# A helical minibinder for ribosome-recycling factor

The binder covered one face of a long helix in ribosome-recycling factor from Actinomycetota, a protein that helps disassemble ribosomes after translation. This surface is rich in lysine, arginine and glutamate, with a few small or nonpolar residues near its middle. The 64-residue binder lay against it with two helices.

Target sequence: MIDDVMLDAEDKMDKALDAGKHELAAIRTGRANPSMFNGIVVDYYGAPTPLQQLASITIPEARSVIVSPYDRGAMKEIVTAIRESDLGVNPTDDGTVIRVTLPVLTEERRRDYVKLARSRAEESRVQVRGVRAKAKKELEAIKRDGEAGEDDVKRAEAELDALTKRYVEQIDAALATKEAELLEV

Starting design: RNFYEDVEDTPEEFIEFAEAFMKTIRQFFKENGDGNGEEDREILRELFEDFAEDFAKFIKILQQ

Predicted complex (target, then binder):
């Protein structure tokens, strides 16, 4: 069925776009965001507990993070977890909140992250275009088997190309946003 | 502004970009290849044509 092919293609392209956005988001910028802390696990009274469950995270300015524990009894464990993380930061506490300042990205590292972002975006574009190629093969089989008219298949192929263009443009926009973030600081 | 147009970038950046493409192509055919060599070659040709456009845009950015 043409409709089934088109619905499946859009679903797969949406998943490719989401995966690409996730990959781009994982690339650290010089700017703080709460997702940087998603992988931090705190030893909370002997139980490994995600940091997000134990504290609120606010970002008053681009490289400054305030971590406010819900339970001040866990302050020391939270500080330790942040210090031992891969963030490369030295948290300080004042007895009420934990302050983290991100180091400035070197120009060399910033350039490396831009290159990585561009490569991740290309991977995502290729995935979207691969979905188009497979869907086009399925449409041609439908035409060859006489299951739909030539005009209906031609119309579906045009819609598939338009769909592909829309998803590639979204990948390009996500990359442009990420590049702008990496070049700021 | 000229700092991000470092001459040291040219060969390695091109290679890394092409490697991202090739990695993705390998994975695509691993997951979707069905042993129909003619259809797979046609798909591969289309993906390379699209890559050539992406690569041309990539080169243009590096030359600024």
């Amino acid at each position: 069925m043409i409709d089934d092919v088109m619905l499946d293609a859009e679903d797969k392209m949406d998943k490719a776009l989401d995966a690409g956005k996730h990959e781009l988001a994982a690339i650290r910028t010089g700017r703080a965001n709460p997702s940087m802390f998603n992988g931090i696990v705190v030893d909370y009274y002997g139980a490994p507990t995600p940091l997000q469950q134990l504290a609120s995270i606010t970002i008053p300015e681009a490289r400054s993070v305030i971590v406010s524990p819900y339970d001040r009894g866990a302050m020391k464990e939270i500080v330790t977890a942040i210090r031992e993380s891969d963030l490369g930061v030295n948290p300080t506490d004042d007895g009420t909140v934990i302050r983290v300042t991100l180091p400035v990205l070197t120009e060399e590292r910033r350039r490396d992250y831009v290159k990585l972002a561009r490569s991740r975006a290309e991977e995502s574009r290729v995935q979207v275009r691969g979905v188009r190629a497979k869907a086009k093969k399925e449409l041609e089989a439908i035409k060859r088997d006489g299951e739909a008219g030539e005009d209906d298949v031609k119309r579906a192929e045009a819609e598939l190309d338009a769909l592909t263009k829309r998803y590639v443009e979204q990948i390009d926009a996500a990359l442009a946003t990420k590049e702008a973030e990496l070049l700021e600081v | 502004r000229n700092f991000y147009e470092d001459v040291e970038d040219t060969p390695e950046e091109f290679i890394e970009f092409a490697e991202a493409f090739m990695k993705t192509i390998r994975q695509f055919f691993k997951e979707n290849g069905d042993g129909n060599g003619e259809e797979d070659r046609e798909i591969l040709r289309e993906l390379f044509e699209d890559f050539a456009e992406d690569f041309a845009k990539f080169i243009k950015i590096l030359q600024q």

All structures and outcomes below were computed, and none was checked at the bench. Each variant was made from, and compared with, the best design so far, called the incumbent. Mutations always refer to the binder.

## 1. E13→D / F21→Y / N32→S / D54→E

In the binder's first helix, E13 paired with target K115, F21 rested on target V126, and N32 grazed target K134. In the second, D54 formed salt bridges with target R125 and R129.

This variant was predicted to weaken binding, and the model could not place it reliably. Altered carboxylate reach or a hydroxyl beside the valine might have been responsible.

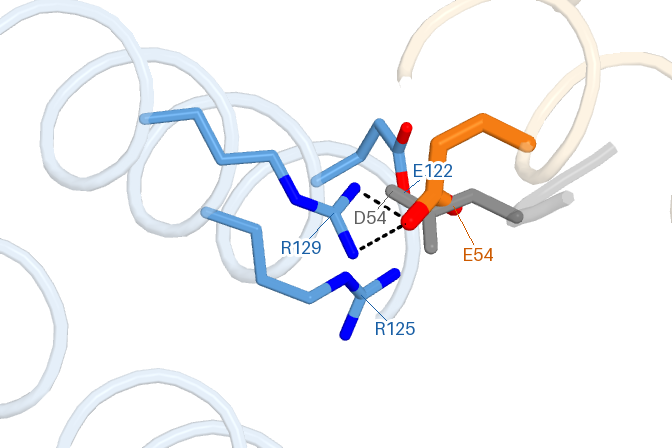
D54→E beside target E122, R125 and R129, with the old side chain gray, the new one orange and target residues blue. Only one of the repeated predictions is pictured each time, with dashes for its possible hydrogen bonds; the text goes by what most predictions agree on, which may be fewer bonds.

## 2. M22→I / T24→A

Both positions lay in the first helix, where M22 had no lasting target contact and T24 sat against target E123, V126 and Q127.

The pair was predicted to stabilize the complex and became the incumbent. A24 still met E123 and V126 and made a backbone hydrogen bond to Q127, while binder F28 gained target Q127 and V131. Alanine, smaller and more helix-favoring than threonine, may have let the helix settle closer, though I22 could also have contributed.

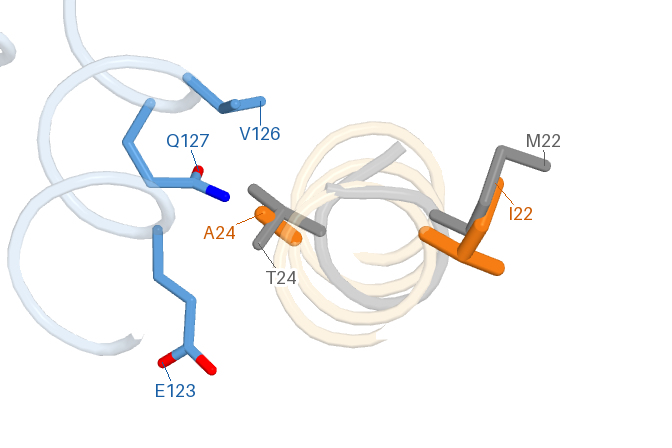
T24→A and M22→I, shown with target E123, V126 and Q127.

## 3. Q27→R / D34→S

Binder Q27 brushed target Q127, and D34, in the loop between the helices, formed a salt bridge with target K134.

Predicted binding was essentially unchanged, so the incumbent stayed. R27 only skimmed target E23 and Q127, and S34 gave up the salt bridge, suggesting that this loop pairing was dispensable or its loss offset.

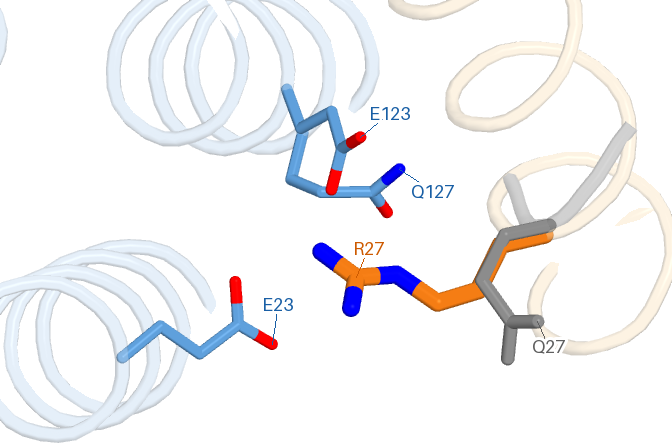
Q27→R near target E23, E123 and Q127.

## 4. E13→V / A24→G / I25→V / Q27→R

Along the first helix, E13 leaned on target K115 and A24 on target E123 and V126. I25 and Q27 lightly touched target V126 and Q127, respectively.

By the model, the variant was about as likely to bind as the incumbent, which remained. V13 lost K115, and G24 kept only the backbone bond to Q127, but R27 formed a salt bridge with target E23. Gains and losses may have cancelled.

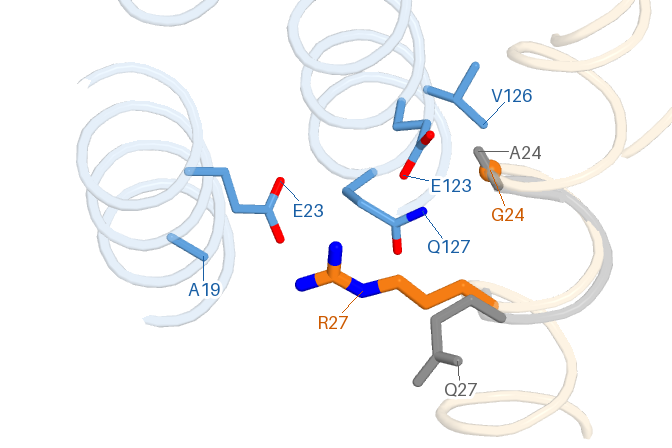
A24→G and Q27→R with target A19, E23, E123, V126 and Q127.

## 5. E46→P / F51→Y

In the second helix, E46 grazed target R132 and A133, and F51 lay against target E122.

These mutations were predicted to destabilize the complex greatly. Y51 hydrogen-bonded to target E122 and R129, and P46 rested on A133, but binder D34 and E42 lost their salt bridges to target K134 and K137. Proline lacks the amide hydrogen a helix needs, so distortion was a plausible cause.

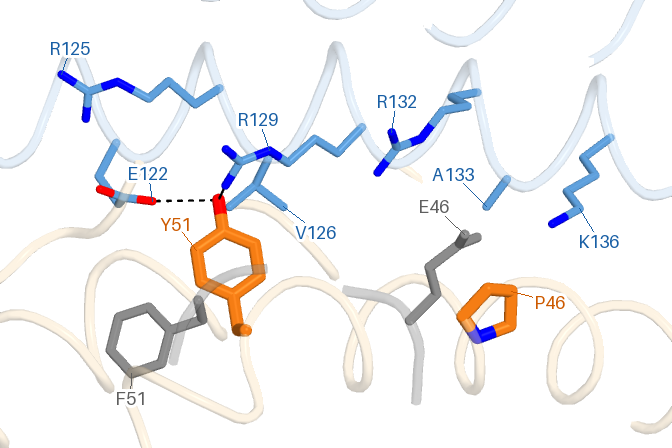
F51→Y and E46→P along the target helix from E122 to K136.

## 6. A18→L / I25→V / E46→D / Q63→L

Binder A18 and Q63 made no persistent target contact. I25 skimmed target V126, and E46 skimmed target R132 and A133.

The model judged this variant less likely to bind. Neither leucine engaged the target, and binder L47 and F51 came away from target G130 and E122. The mutated residues' own contacts changed too little to explain the result.

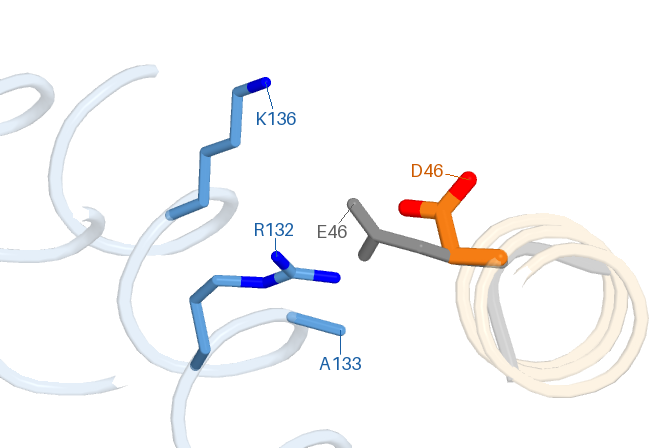
E46→D near target R132, A133 and K136.

## 7. F14→S / I25→A / F48→M

F14 in the first helix and F48 in the second had no steady hold on the target, and binder I25 only brushed target V126.

Binding was predicted to strengthen, and this became the incumbent. The new residues stayed just as peripheral, but binder L47 now packed against V126. Trimming bulky side chains may have adjusted how the binder's helices fitted together, although no mutation could be credited individually.

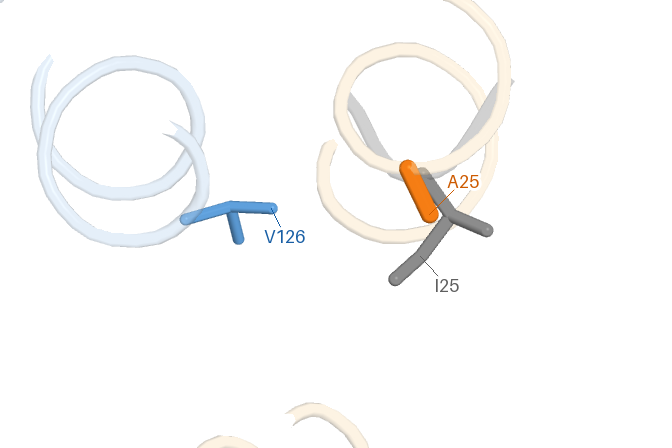
I25→A beside target V126.

## 8. A20→R / N32→H / E46→D / F58→L

Binder A20 nestled against target S119 and E123, and N32 made a backbone hydrogen bond to target K134. Binder E46 paired with target R132, while F58 grazed target R118.

The variant was far less likely to bind, by the model. R20 lay against target S119 and E122, H32 reached target K12, and D46 lost the salt bridge. Binder E13, E39 and I43 also lost packing contacts. An arginine close to the target's own basic residues may have unsettled the fit.

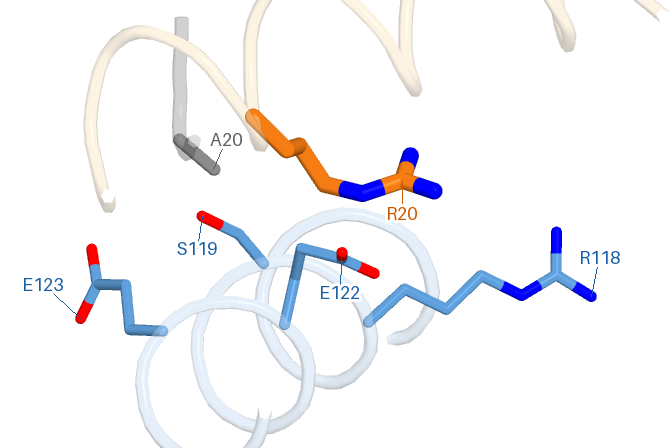
A20→R among target R118, S119, E122 and E123.

## 9. E8→Y / D54→Q

E8, in the binder's N-terminal loop, had no regular target partner. Binder D54 paired with target R125 and R129, despite lying near the like-charged target E122.

A large weakening of binding was predicted. Y8 reached target R118, but neutral Q54 merely rested on R125. Losing the attraction to the arginines probably outweighed any relief of repulsion from E122.

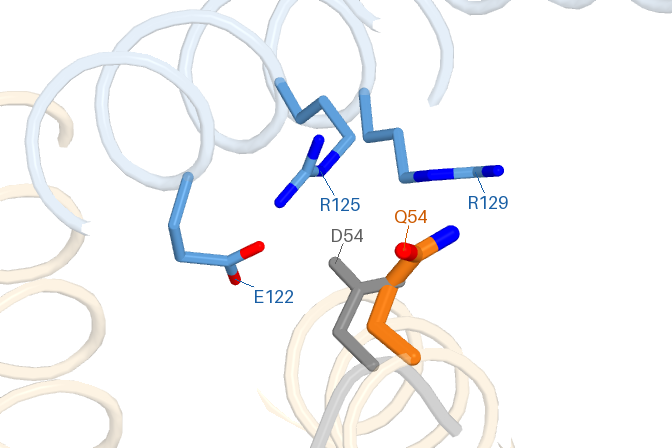
D54→Q with target E122, R125 and R129.

## 10. F3→K / D54→G

Binder F3, in the same loop, made no lasting target contact, whereas D54 held target R125 and R129.

The complex was predicted to be much less stable. Neither new residue engaged the target, and binder F51 lost target E122. Glycine both removes the charge and favors helix fraying, making position 54 the likelier cause.

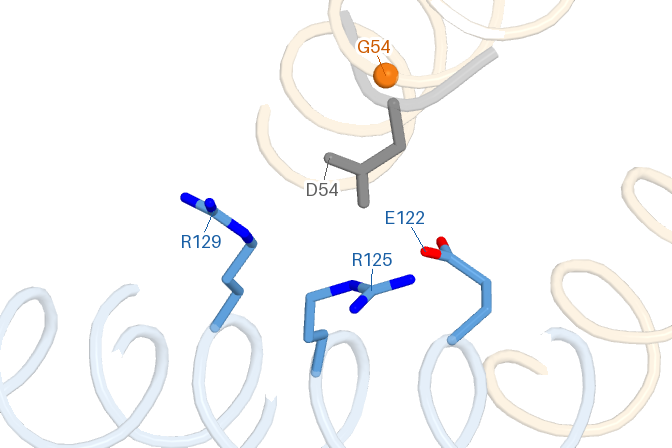
D54→G opposite target E122, R125 and R129.

## 11. A20→E / E31→L

In the first helix, A20 sat against target S119 and E123, and E31 brushed target Q127.

The predicted stability of the complex hardly moved, and the incumbent was retained. E20 hydrogen-bonded to S119 and lay against target E122, while L31 stayed marginal. The binder shifted, gaining contacts through its N-terminal loop but losing E13's contact with target K115. A longer side chain at position 20 thus seemed tolerable, with some repositioning.

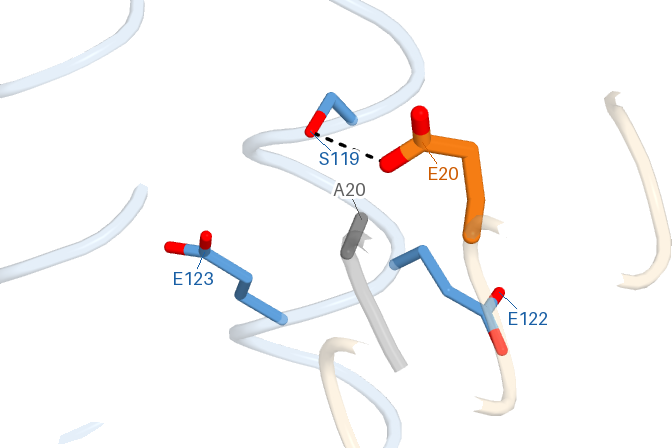
A20→E near target S119, E122 and E123.

## 12. E16→N / F28→D / E39→D / E42→I

Binder E16 skimmed target K115 and S119, and F28 covered target G130 and V131. Early in the second helix, E39 and E42 paired with target K134 and K137, respectively.

This combination was predicted to weaken binding severely, and no reliable arrangement emerged. Placing a carboxylate on a nonpolar patch was probably costly, as was shortening or removing the lysines' acidic partners.

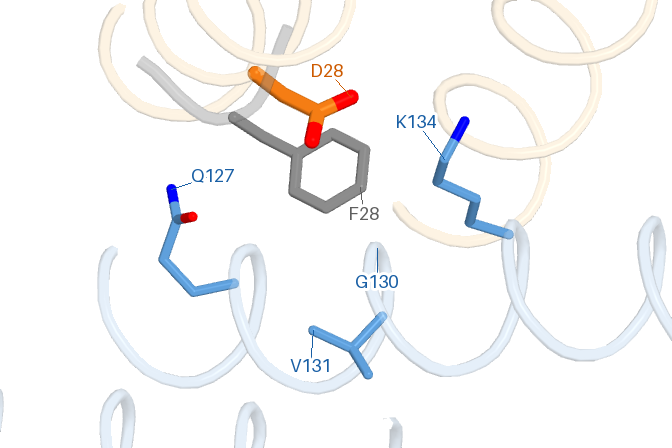
F28→D, overlaid on the incumbent's pose, with target Q127, G130, V131 and K134.

## 13. F21→K / D54→G

Binder F21 packed against target V126, and D54 bridged to target R125 and R129.

By the model, binding became far less likely, with no trustworthy placement. Lysine is a poor partner for valine, and glycine cannot pair with arginine, so both helices probably lost an anchor.

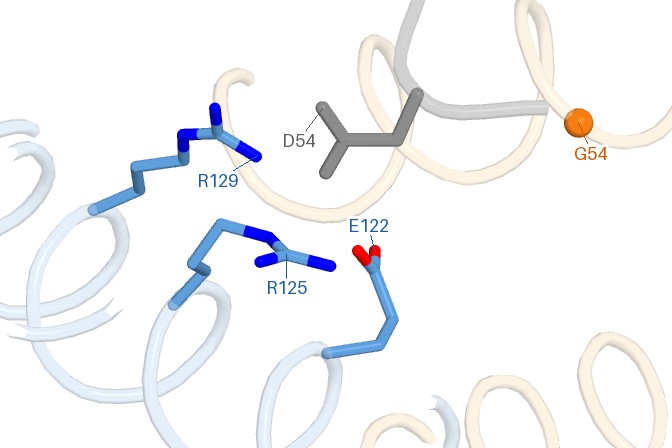
D54→G, overlaid on the incumbent's pose, with target E122, R125 and R129.

## 14. Y4→D / E8→K / E46→D / F58→L

Y4 and E8 in the N-terminal loop had no steady target partners. In the second helix, E46 paired with target R132, and F58 grazed target R118.

The variant was predicted to stabilize the complex and became the incumbent. D4, K8 and D46 made no lasting contact and L58 remained marginal, but binder E13 gained a salt bridge to R118, which may have helped. Since E46→D and F58→L also appeared in variant 8, they were unlikely to explain its decline by themselves.

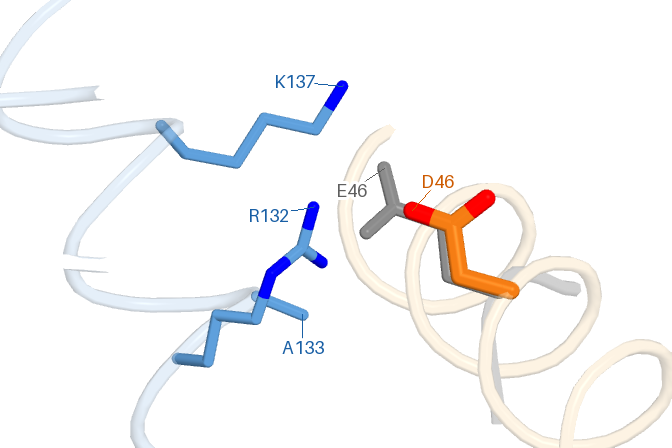
E46→D with target R132, A133 and K137.

## 15. E16→A / F21→I / E39→N / L58→I

Binder E16 and E39 formed salt bridges with target K115 and K134, respectively. F21 rested on target V126, and L58 brushed target R118.

Predicted binding weakened sharply, and the placement was uncertain. The variant removed charge pairing at both ends of the site, and β-branched isoleucine may have filled the phenyl ring's space poorly.

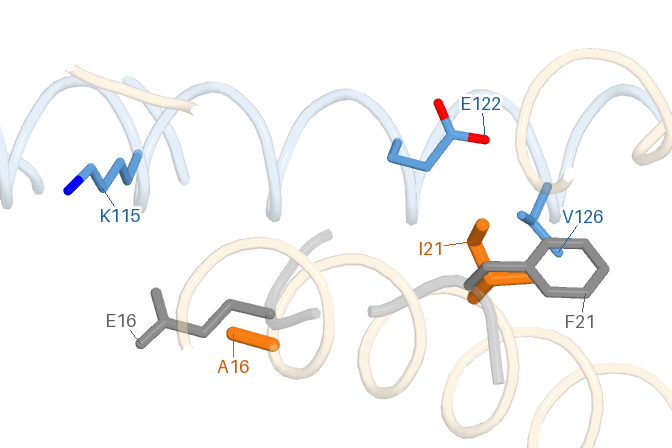
F21→I and E16→A with target K115, E122 and V126.

## 16. E16→M / E31→D / D46→N

Binder E16 paired with target K115, E31 skimmed target Q127, and D46 had no regular partner.

The model predicted marked destabilization of the complex. M16 lay against target R118 and S119 instead, while binder E13 lost K115 and R118, and F17 lost R118. Every mutation except E31→D removed a negative charge, which probably suited this basic surface poorly.

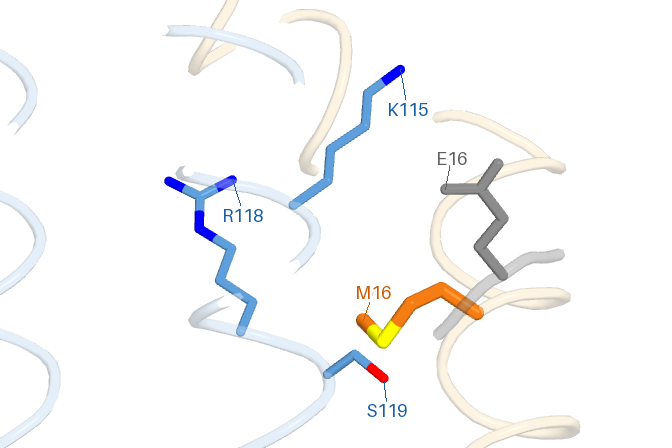
E16→M near target K115, R118 and S119.

## 17. K23→Q / D34→G / I43→E

Binder K23 lay near the like-charged target R120, D34 paired with target K134, and I43 packed against target A133 and K134.

This variant was much less likely to bind, by the model, and could not be positioned reliably. Because D34's salt bridge had seemed expendable in variant 3, the stronger suspect was the charge replacing I43's nonpolar packing, though glycine could also have loosened the loop.

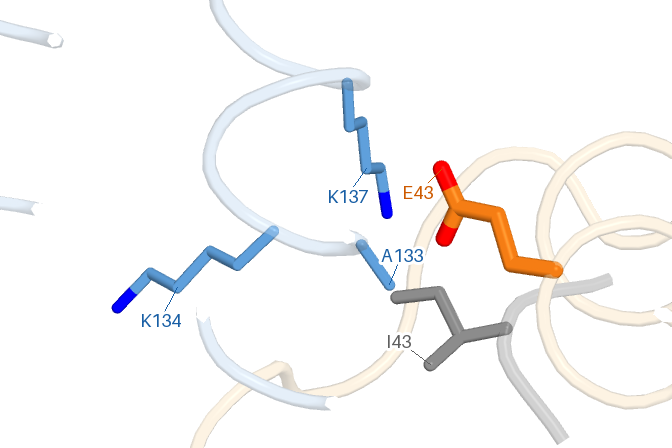
I43→E with target A133, K134 and K137.

## The best design and the target's preferences

Variant 14 was the best overall, carrying Y4→D / E8→K / F14→S / M22→I / T24→A / I25→A / E46→D / F48→M / F58→L. It was predicted to bind far more strongly than the starting design, with a confidently modelled interface.

Final design: RNFDEDVKDTPEESIEFAEAFIKAARQFFKENGDGNGEEDREILRDLMEDFAEDFAKLIKILQQ

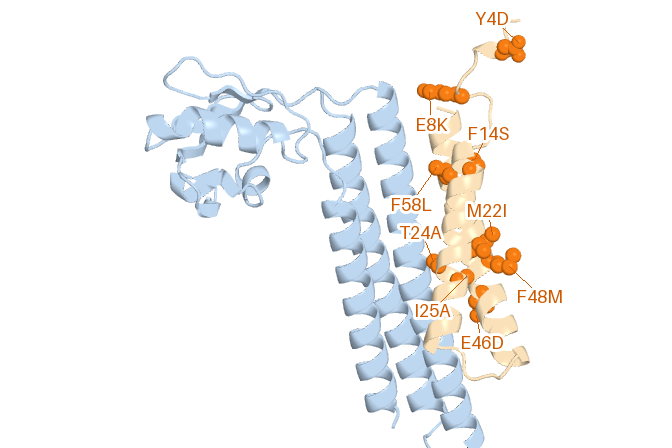
The final complex, with the target pale blue, the binder pale orange and side chains that differ from the start as orange spheres.

The predictions favored a nonpolar center flanked by acidic residues, although no mutation was tested alone. In the center, binder F17 covered target R118 and E122, F21 and L47 met target V126, F28 covered target G130 and V131, and I43 met target A133. Alanine suited position 24, where the helices approached closely.

Around this center, the predictions favored binder E13 and E16 opposite target R118 and K115, and E39 and E42 opposite target K134 and K137. The most consistent preference was for aspartate at 54, facing target R125 and R129: every variant replacing it, even with glutamate, was predicted to bind more weakly. The same held for phenylalanine at 21. Salt bridges from binder positions 34 and 46 appeared optional.

The predictions argued against charges at binder positions 21, 28 and 43, proline within the second helix, and neutralizing the acids at 16 and 54.